# Recognising a charged helical surface: a nanobody against a Staphylococcus DUF1798 protein

A helical surface that mixes acidic, basic and hydrophobic side chains poses an awkward problem. A binder must cover the hydrophobic atoms while compensating the polar groups it strips of water. Here a nanobody faced such a site, with its adjoining loops, on a DUF1798 domain-containing protein from Staphylococcus. All structures and binding effects were computed rather than measured, and may be mistaken.

Target: MDTMLINDLINELHTIEDRYNIVKNSETNYDFYEVVYPYSQAIDTKLENLIKLKPQIIQLSYMNANKFDLLIKSYKELSVDCHFYRTSKKLFNEKLKAVNYDLNYIYQTIEG

Starting nanobody: EVQLVESGGGLVQAGGSLRLSCVASGIILSLYTIAWYRQPPGNERDWVATIDRYATKYADSVKGRFTVSRDNAKNTLYLQMNSLEPEDTATYYCWDARHDIWGQGTLVTVSS

Co-folded model of the target and the binder:
């Protein structure tokens, strides 16, 4: 199973978190067409590659189809929502923690 | 430990140029979002510019005059300030969005 993709997605959460912190500190949104849309498309491409691994990932002890689908949905939402000041800090951070936990679980379980 | 150290501030006449440096230690700068802020005398800190892996972003007041760049080999961020105006007089800080770490600041004074 390709752990480089999973590690890349874990590292990409740093950009997502950093952009959100900038937005909250500056009170200034990112431009949707110049920044958000191209970024979200790049993330969607990475997530399509992760979806190809779904049959193997859902066999892990703490994973199942529903948790995996939620992981994908949540990651997509983070990749957009991090760019806007109106995004709730509480809900964003909860979702970020959940996605980070799931990806690290998958990564560590495969790497051993 | 994460440290940010700004330098390059000084006295300059209106219309002049300065280049500020922000040297980072304890992080690999290219993996993190770093921002420039400034604090005019007697005022709050204002966001100036941000750089991450994909994009730079500038406050409207400095767009076209200021440029952020990065030297990854030296783990250093630069702020090139051209066409300086008296209203650019401030203490300039770099900020690590991930760790909420500020540098000590470097003073820029623009005389008329």
């Amino acid at each position: 199973m390709d752990t480089m993709l999973i590690n890349d997605l874990i590292n990409e959460l740093h950009t997502i978190e950093d952009r959100y912190n900038i937005v909250k500190n500056s009170e200034t949104n990112y431009d949707f067409y110049e920044v958000v849309y191209p970024y979200s498309q790049a993330i969607d491409t990475k997530l399509e590659n992760l979806i190809k691994l779904k049959p193997q990932i859902i066999q892990l002890s703490y994973m199942n189809a529903n948790k995996f689908d939620l992981l994908i949905k949540s990651y997509k939402e983070l990749s957009v929502d991090c760019h806007f000041y109106r995004t709730s800090k509480k809900l964003f951070n909860e979702k970020l923690k959940a996605v980070n936990y799931d990806l690290n679980y998958i990564y560590q379980t495969i790497e051993g | 430990e994460v440290q940010l150290v700004e330098s390059g501030g000084g006295l300059v006449q209106a219309g002049g140029s300065l280049r500020l440096s922000c040297v980072a230690s304890g992080i690999i700068l290219s993996l993190y979002t770093i921002a420039w802020y400034r604090q005019p005398p007697g005022n709050e800190r204002d966001w100036v510019a941000t750089i991450d892996r994909y994009a730079t972003k500038y406050a409207d007041s400095v767009k076209g005059r200021f440029t952020v760049s990065r030297d990854n080999a030296k783990n250093t961020l630069y702020l090139q300030m051209n066409s300086l105006e008296p209203e650019d007089t401030a203490t300039y800080y770099c900020w690590d969005a991930r760790h909420d770490i500020w540098g000590q600041g470097t003073l820029v004074t623009v005389s008329s």

Numbering runs sequentially along each chain and follows no antibody scheme. Every substitution was made in the binder, and each candidate was compared with the reference, the best design up to that point.

## CDR2 opposite target R19

The first candidate, D52E, was predicted to associate with the target far less readily than the starting design. Binder D52 had formed a salt bridge with target R19, whereas the variant could not be placed with confidence. Glutamate preserves the charge but adds a methylene, so reach may have mattered as well as charge.

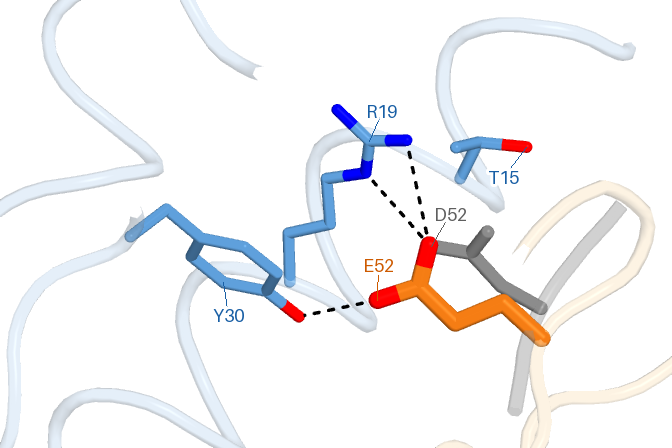
The D52E site with target T15, R19 and Y30; in the close-ups, old side chains are gray, new ones orange and target residues blue. Only one of the repeated predictions is pictured each time, with dashes for its possible hydrogen bonds; the text goes by what most predictions agree on, which may be fewer bonds.

The predicted effect of D52S on target engagement was a large reduction, again without a reliable binding mode. Serine is short and polar but offers target R19 no countercharge. Together, these candidates suggested a need for a carboxylate held close to the backbone.

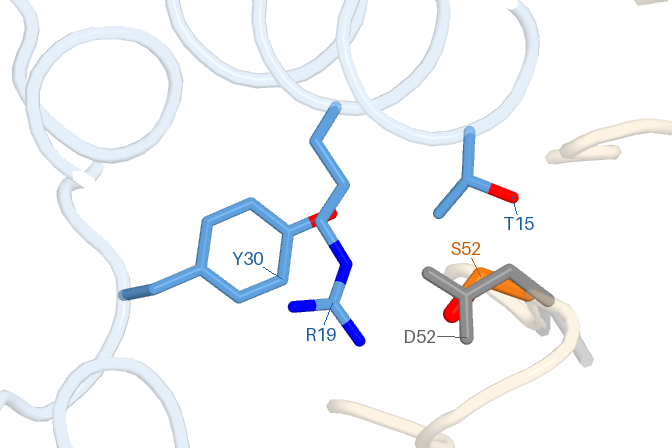
D52S laid onto the earlier pose, with target T15, R19 and Y30.

## CDR1 at target D18, and the neighbouring CDR2

T33G was modelled as binding far more strongly and became the reference. Binder T33 had hydrogen-bonded to target D18 and rested against D18 and I22; glycine bonded to D18 through its backbone. Elsewhere, binder Y37 gained a hydrogen bond to the backbone of target S26, and binder A55 met target V35. Removing the side chain probably let the surfaces settle together more closely.

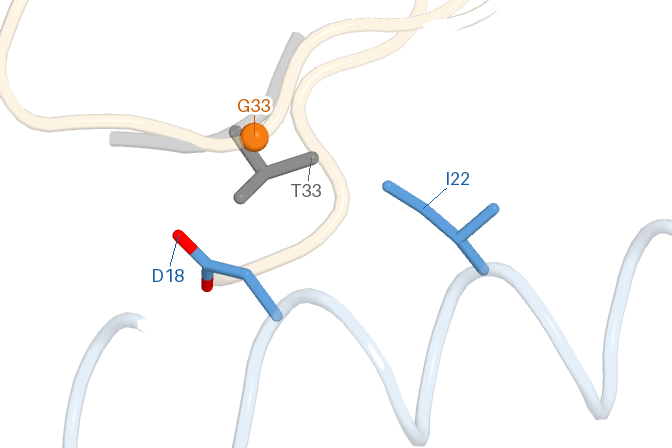
T33G beside target D18 and I22.

G33E/D52E/Y54W lost much of its predicted affinity and gave no dependable pose. The changes put an acid near target D18, repeated the longer acid opposite target R19, and replaced binder Y54, which had hydrogen-bonded to target E12 and lain against E12, T15 and Y39. Any of them could have contributed, so tryptophan itself could not be judged.

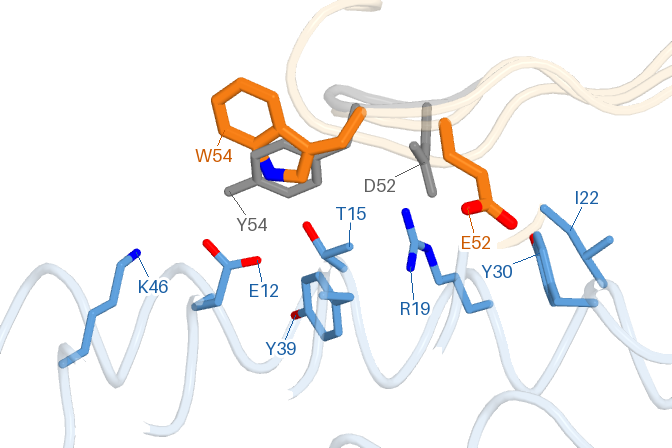
Y54W and D52E laid onto the earlier pose, with target residues including E12, T15, R19 and Y39.

The Y32R variant was expected to associate far less readily than the reference. Binder Y32 had only grazed target D18, while arginine formed a salt bridge with it. The contacts did not explain the loss, and an added ion pair was evidently no guarantee of improvement.

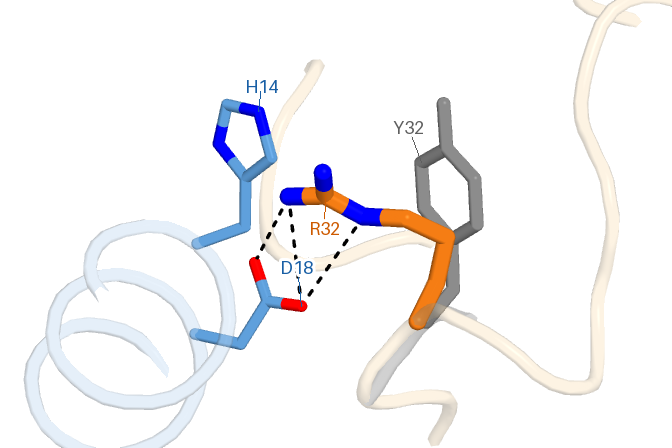
Y32R with target H14 and D18.

With G33S, computed engagement fell sharply. Serine kept the backbone hydrogen bond to target D18 and added side-chain bonding and packing there, while binder R98 gained a hydrogen bond to target H14. However, binder A55 lost contact with target V35. Even a small side chain may have disturbed the seating of the binder.

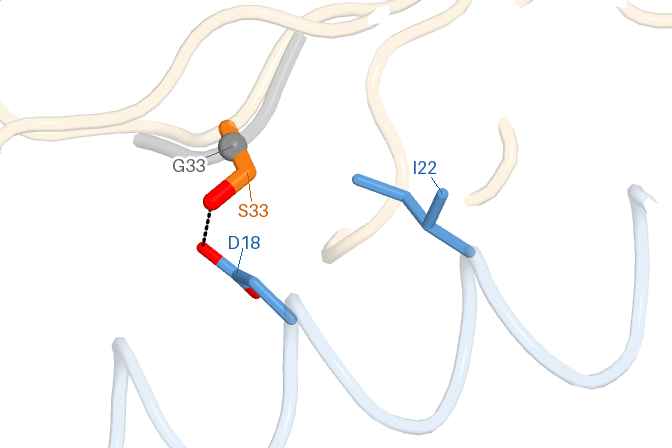
G33S beside target D18 and I22.

## Target V35 and the surroundings of D18

A55V was predicted to bind more strongly and joined T33G in the reference. Both alanine and valine rested against target V35. The larger, branched side chain presumably buried more hydrophobic surface in the same contact.

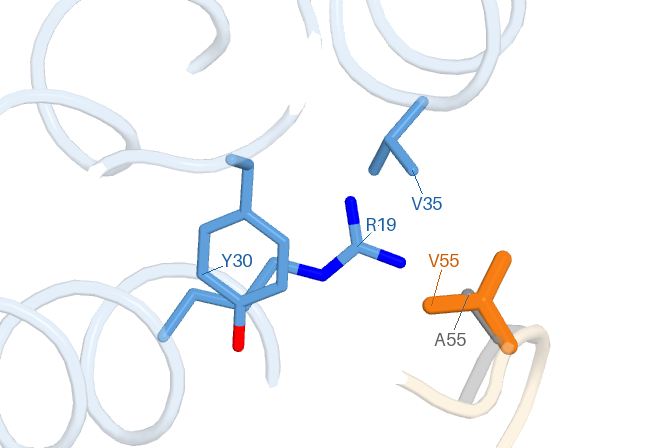
A55V with target R19, Y30 and V35.

Y32R, made on this new reference, lost predicted affinity. Where tyrosine had skimmed target D18, arginine now skimmed H14 and D18. Binder R98 gave up its packing and salt bridge with D18 and paired with target E17 instead. That rearrangement may have been costly here, although it could not account for the earlier Y32R result.

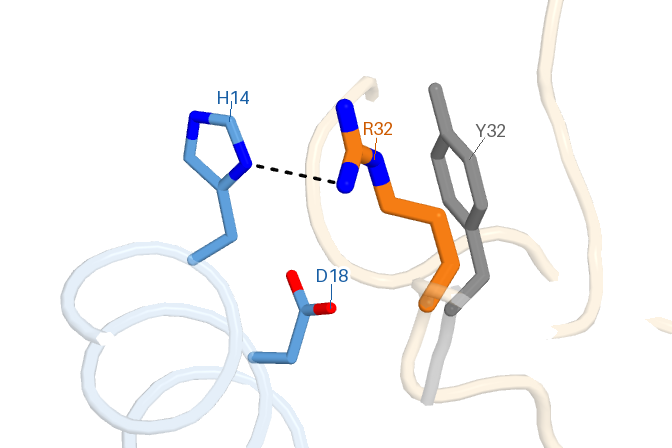
Y32R in the valine-containing design, with target H14 and D18.

The R98K variant was modelled as associating far less readily. Arginine had lain against target H14 and D18 and formed a salt bridge with the latter; lysine kept only the H14 contact. Binder W47 also lost its contact with target T28. The broad, flat guanidinium group apparently served both neighbours in a way that a compact ammonium group could not.

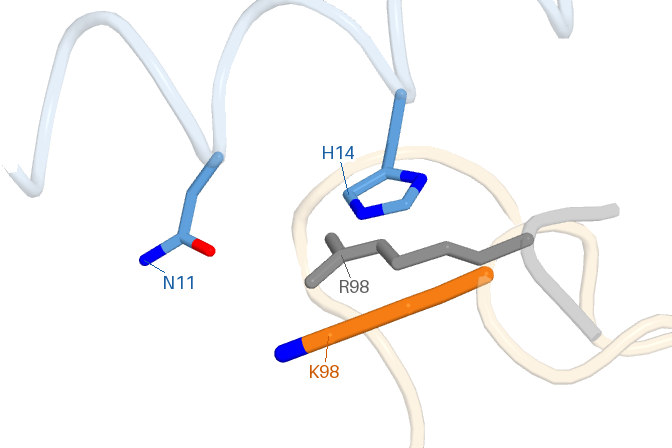
R98K with target N11 and H14, the old binder laid onto the new pose.

## CDR1 and the contacts at target I22 and T28 to Y30

G33M greatly reduced predicted engagement. Glycine had approached target D18 with its backbone, and with methionine no trustworthy complex emerged. A long side chain probably found too little room against the helix.

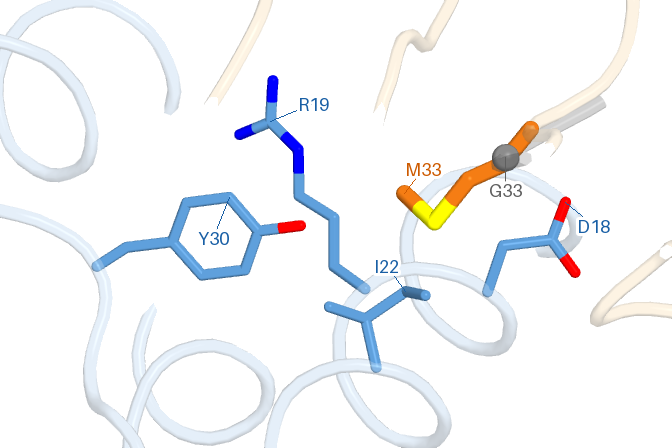
G33M with target D18, R19, I22 and Y30.

I28T/L31N/Y32R was computed to bind about as strongly as the reference and was not retained. Binder position 28 made no persistent target contact, and positions 31 and 32 only brushed target D18, before and after. The cost of arginine at 32 thus seemed to depend on context, though the contacts did not show what offset it.

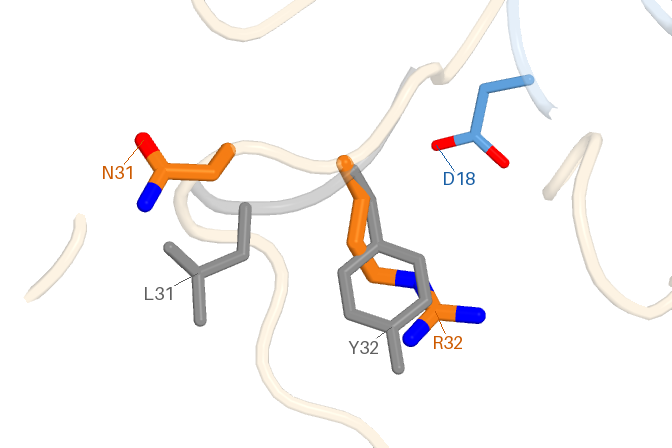
L31N and Y32R near target D18.

G33F/K57Y/A97L suffered a large loss of predicted affinity, and its placement was uncertain. Binder K57 had hydrogen-bonded to the side chain of target T28 and the backbone of T28 and N29, while lying against Y30. Binder A97 had bonded through its backbone to target N21 and touched I22. Crowding was plausible, especially with phenylalanine replacing the glycine beside target D18, but no single change could be blamed.

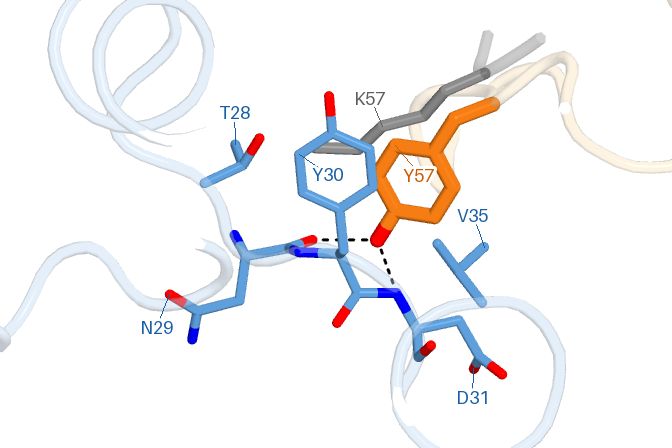
K57Y with target T28, N29, Y30, D31 and V35.

T50G/D52G/K57Q was expected to associate far less readily, and it too lacked a credible pose. It removed the threonine that touched target I22, the acid paired with target R19 and the lysine that held the target's T28 to Y30 loop. The outcome agreed with the earlier results at binder position 52 without isolating that position.

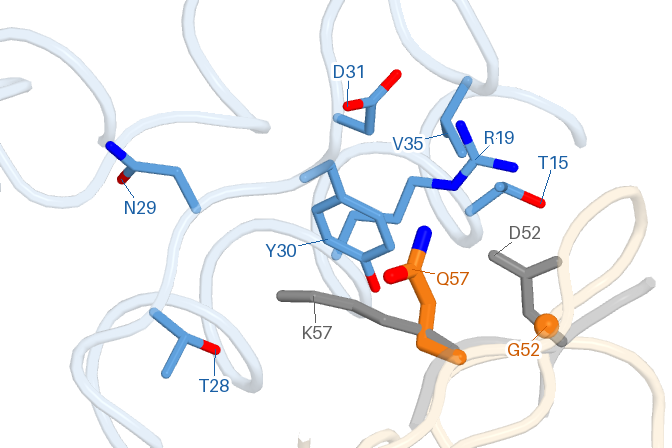
K57Q and D52G laid onto the earlier pose, with target residues including R19, T28, N29 and Y30.

G33S, now alongside binder V55, reduced modelled engagement. Serine again added side-chain contacts to the backbone bond with target D18, but binder Y37 lost its hydrogen bond to the backbone of target S26. Each serine candidate had therefore forfeited a contact that arrived with glycine, suggesting that position 33 influenced the fit of the wider interface.

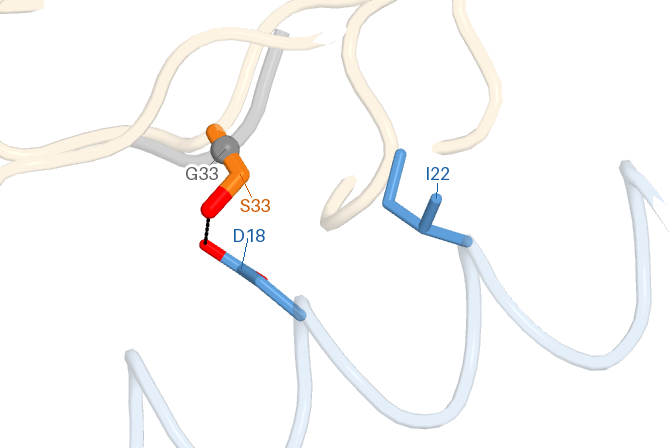
G33S in the valine-containing design, with target D18 and I22.

## The loop margins and target N21 to S26

L31N/I34M/H99D was predicted to bind more strongly and became the reference. Binder position 31 still only grazed target D18, M34 lightly touched target I22 where isoleucine had made no lasting contact, and position 99 had no regular target partner. Binder Y37 gained a hydrogen bond to the backbone of target N25. An indirect adjustment of fit seemed possible, but the credit belonged to the set.

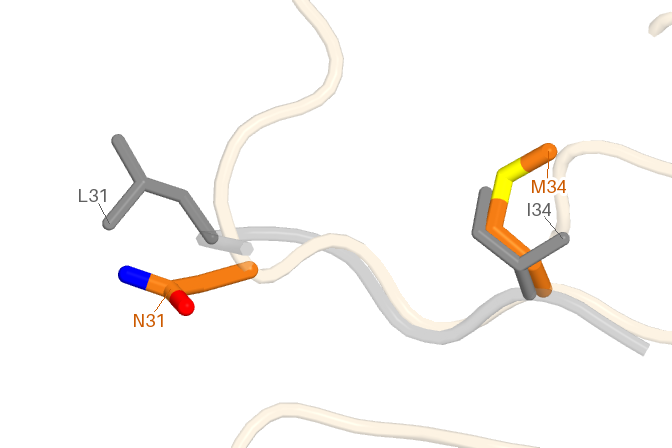
L31N and I34M, with no target residue close enough to be drawn.

The W95I variant lost a great deal of predicted affinity. Binder W95 had covered target N21, I22 and N25, whereas isoleucine made no sustained contact. Binder Y37 lost its bonds to the backbone of target N25 and S26, and binder W47 left target T28; new packing of binder R98 on target E17 did not compensate. The indole's breadth probably supported the neighbouring contacts as well as its own.

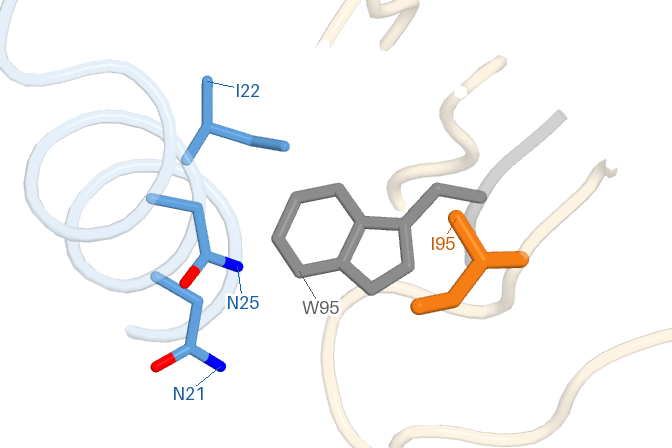
W95I with target N21, I22 and N25.

## What the site asks of a binder

The best design carried L31N/T33G/I34M/A55V/H99D. It was predicted to bind far better than the starting nanobody, with a confidently modelled interface.

Final nanobody: EVQLVESGGGLVQAGGSLRLSCVASGIILSNYGMAWYRQPPGNERDWVATIDRYVTKYADSVKGRFTVSRDNAKNTLYLQMNSLEPEDTATYYCWDARDDIWGQGTLVTVSS

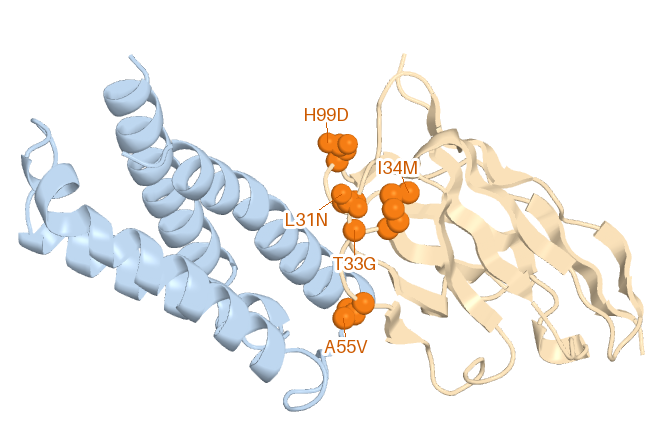
The whole final complex, with the target pale blue, the binder pale orange and side chains that differ from the start shown as orange spheres.

The predictions favored glycine at binder position 33, presenting bare backbone to target D18, and specific charged partners: aspartate at 52 for target R19, and arginine at 98 for target D18 and H14. They also favored the broad ring of tryptophan at 95 over target N21, I22 and N25, and valine over alanine at 55 against target V35. Binder N31, M34 and D99 were supported only as a group.

Other binder residues carried the modelled interface without being tested singly. R53 and Y54 addressed target E12, T50 and A97 flanked target I22, and K57 held the target's T28 to Y30 loop. Framework Y37 bonded to target N25 and S26, while W47 lay against S26 and T28.

The predictions argued against any of the side chains tried at 33, against lengthening or neutralising the acid at 52, and against lysine at 98 or isoleucine at 95. Arginine at 32 was at best neutral. Throughout, they favored the fit of the whole interface over extra polar contacts with target D18.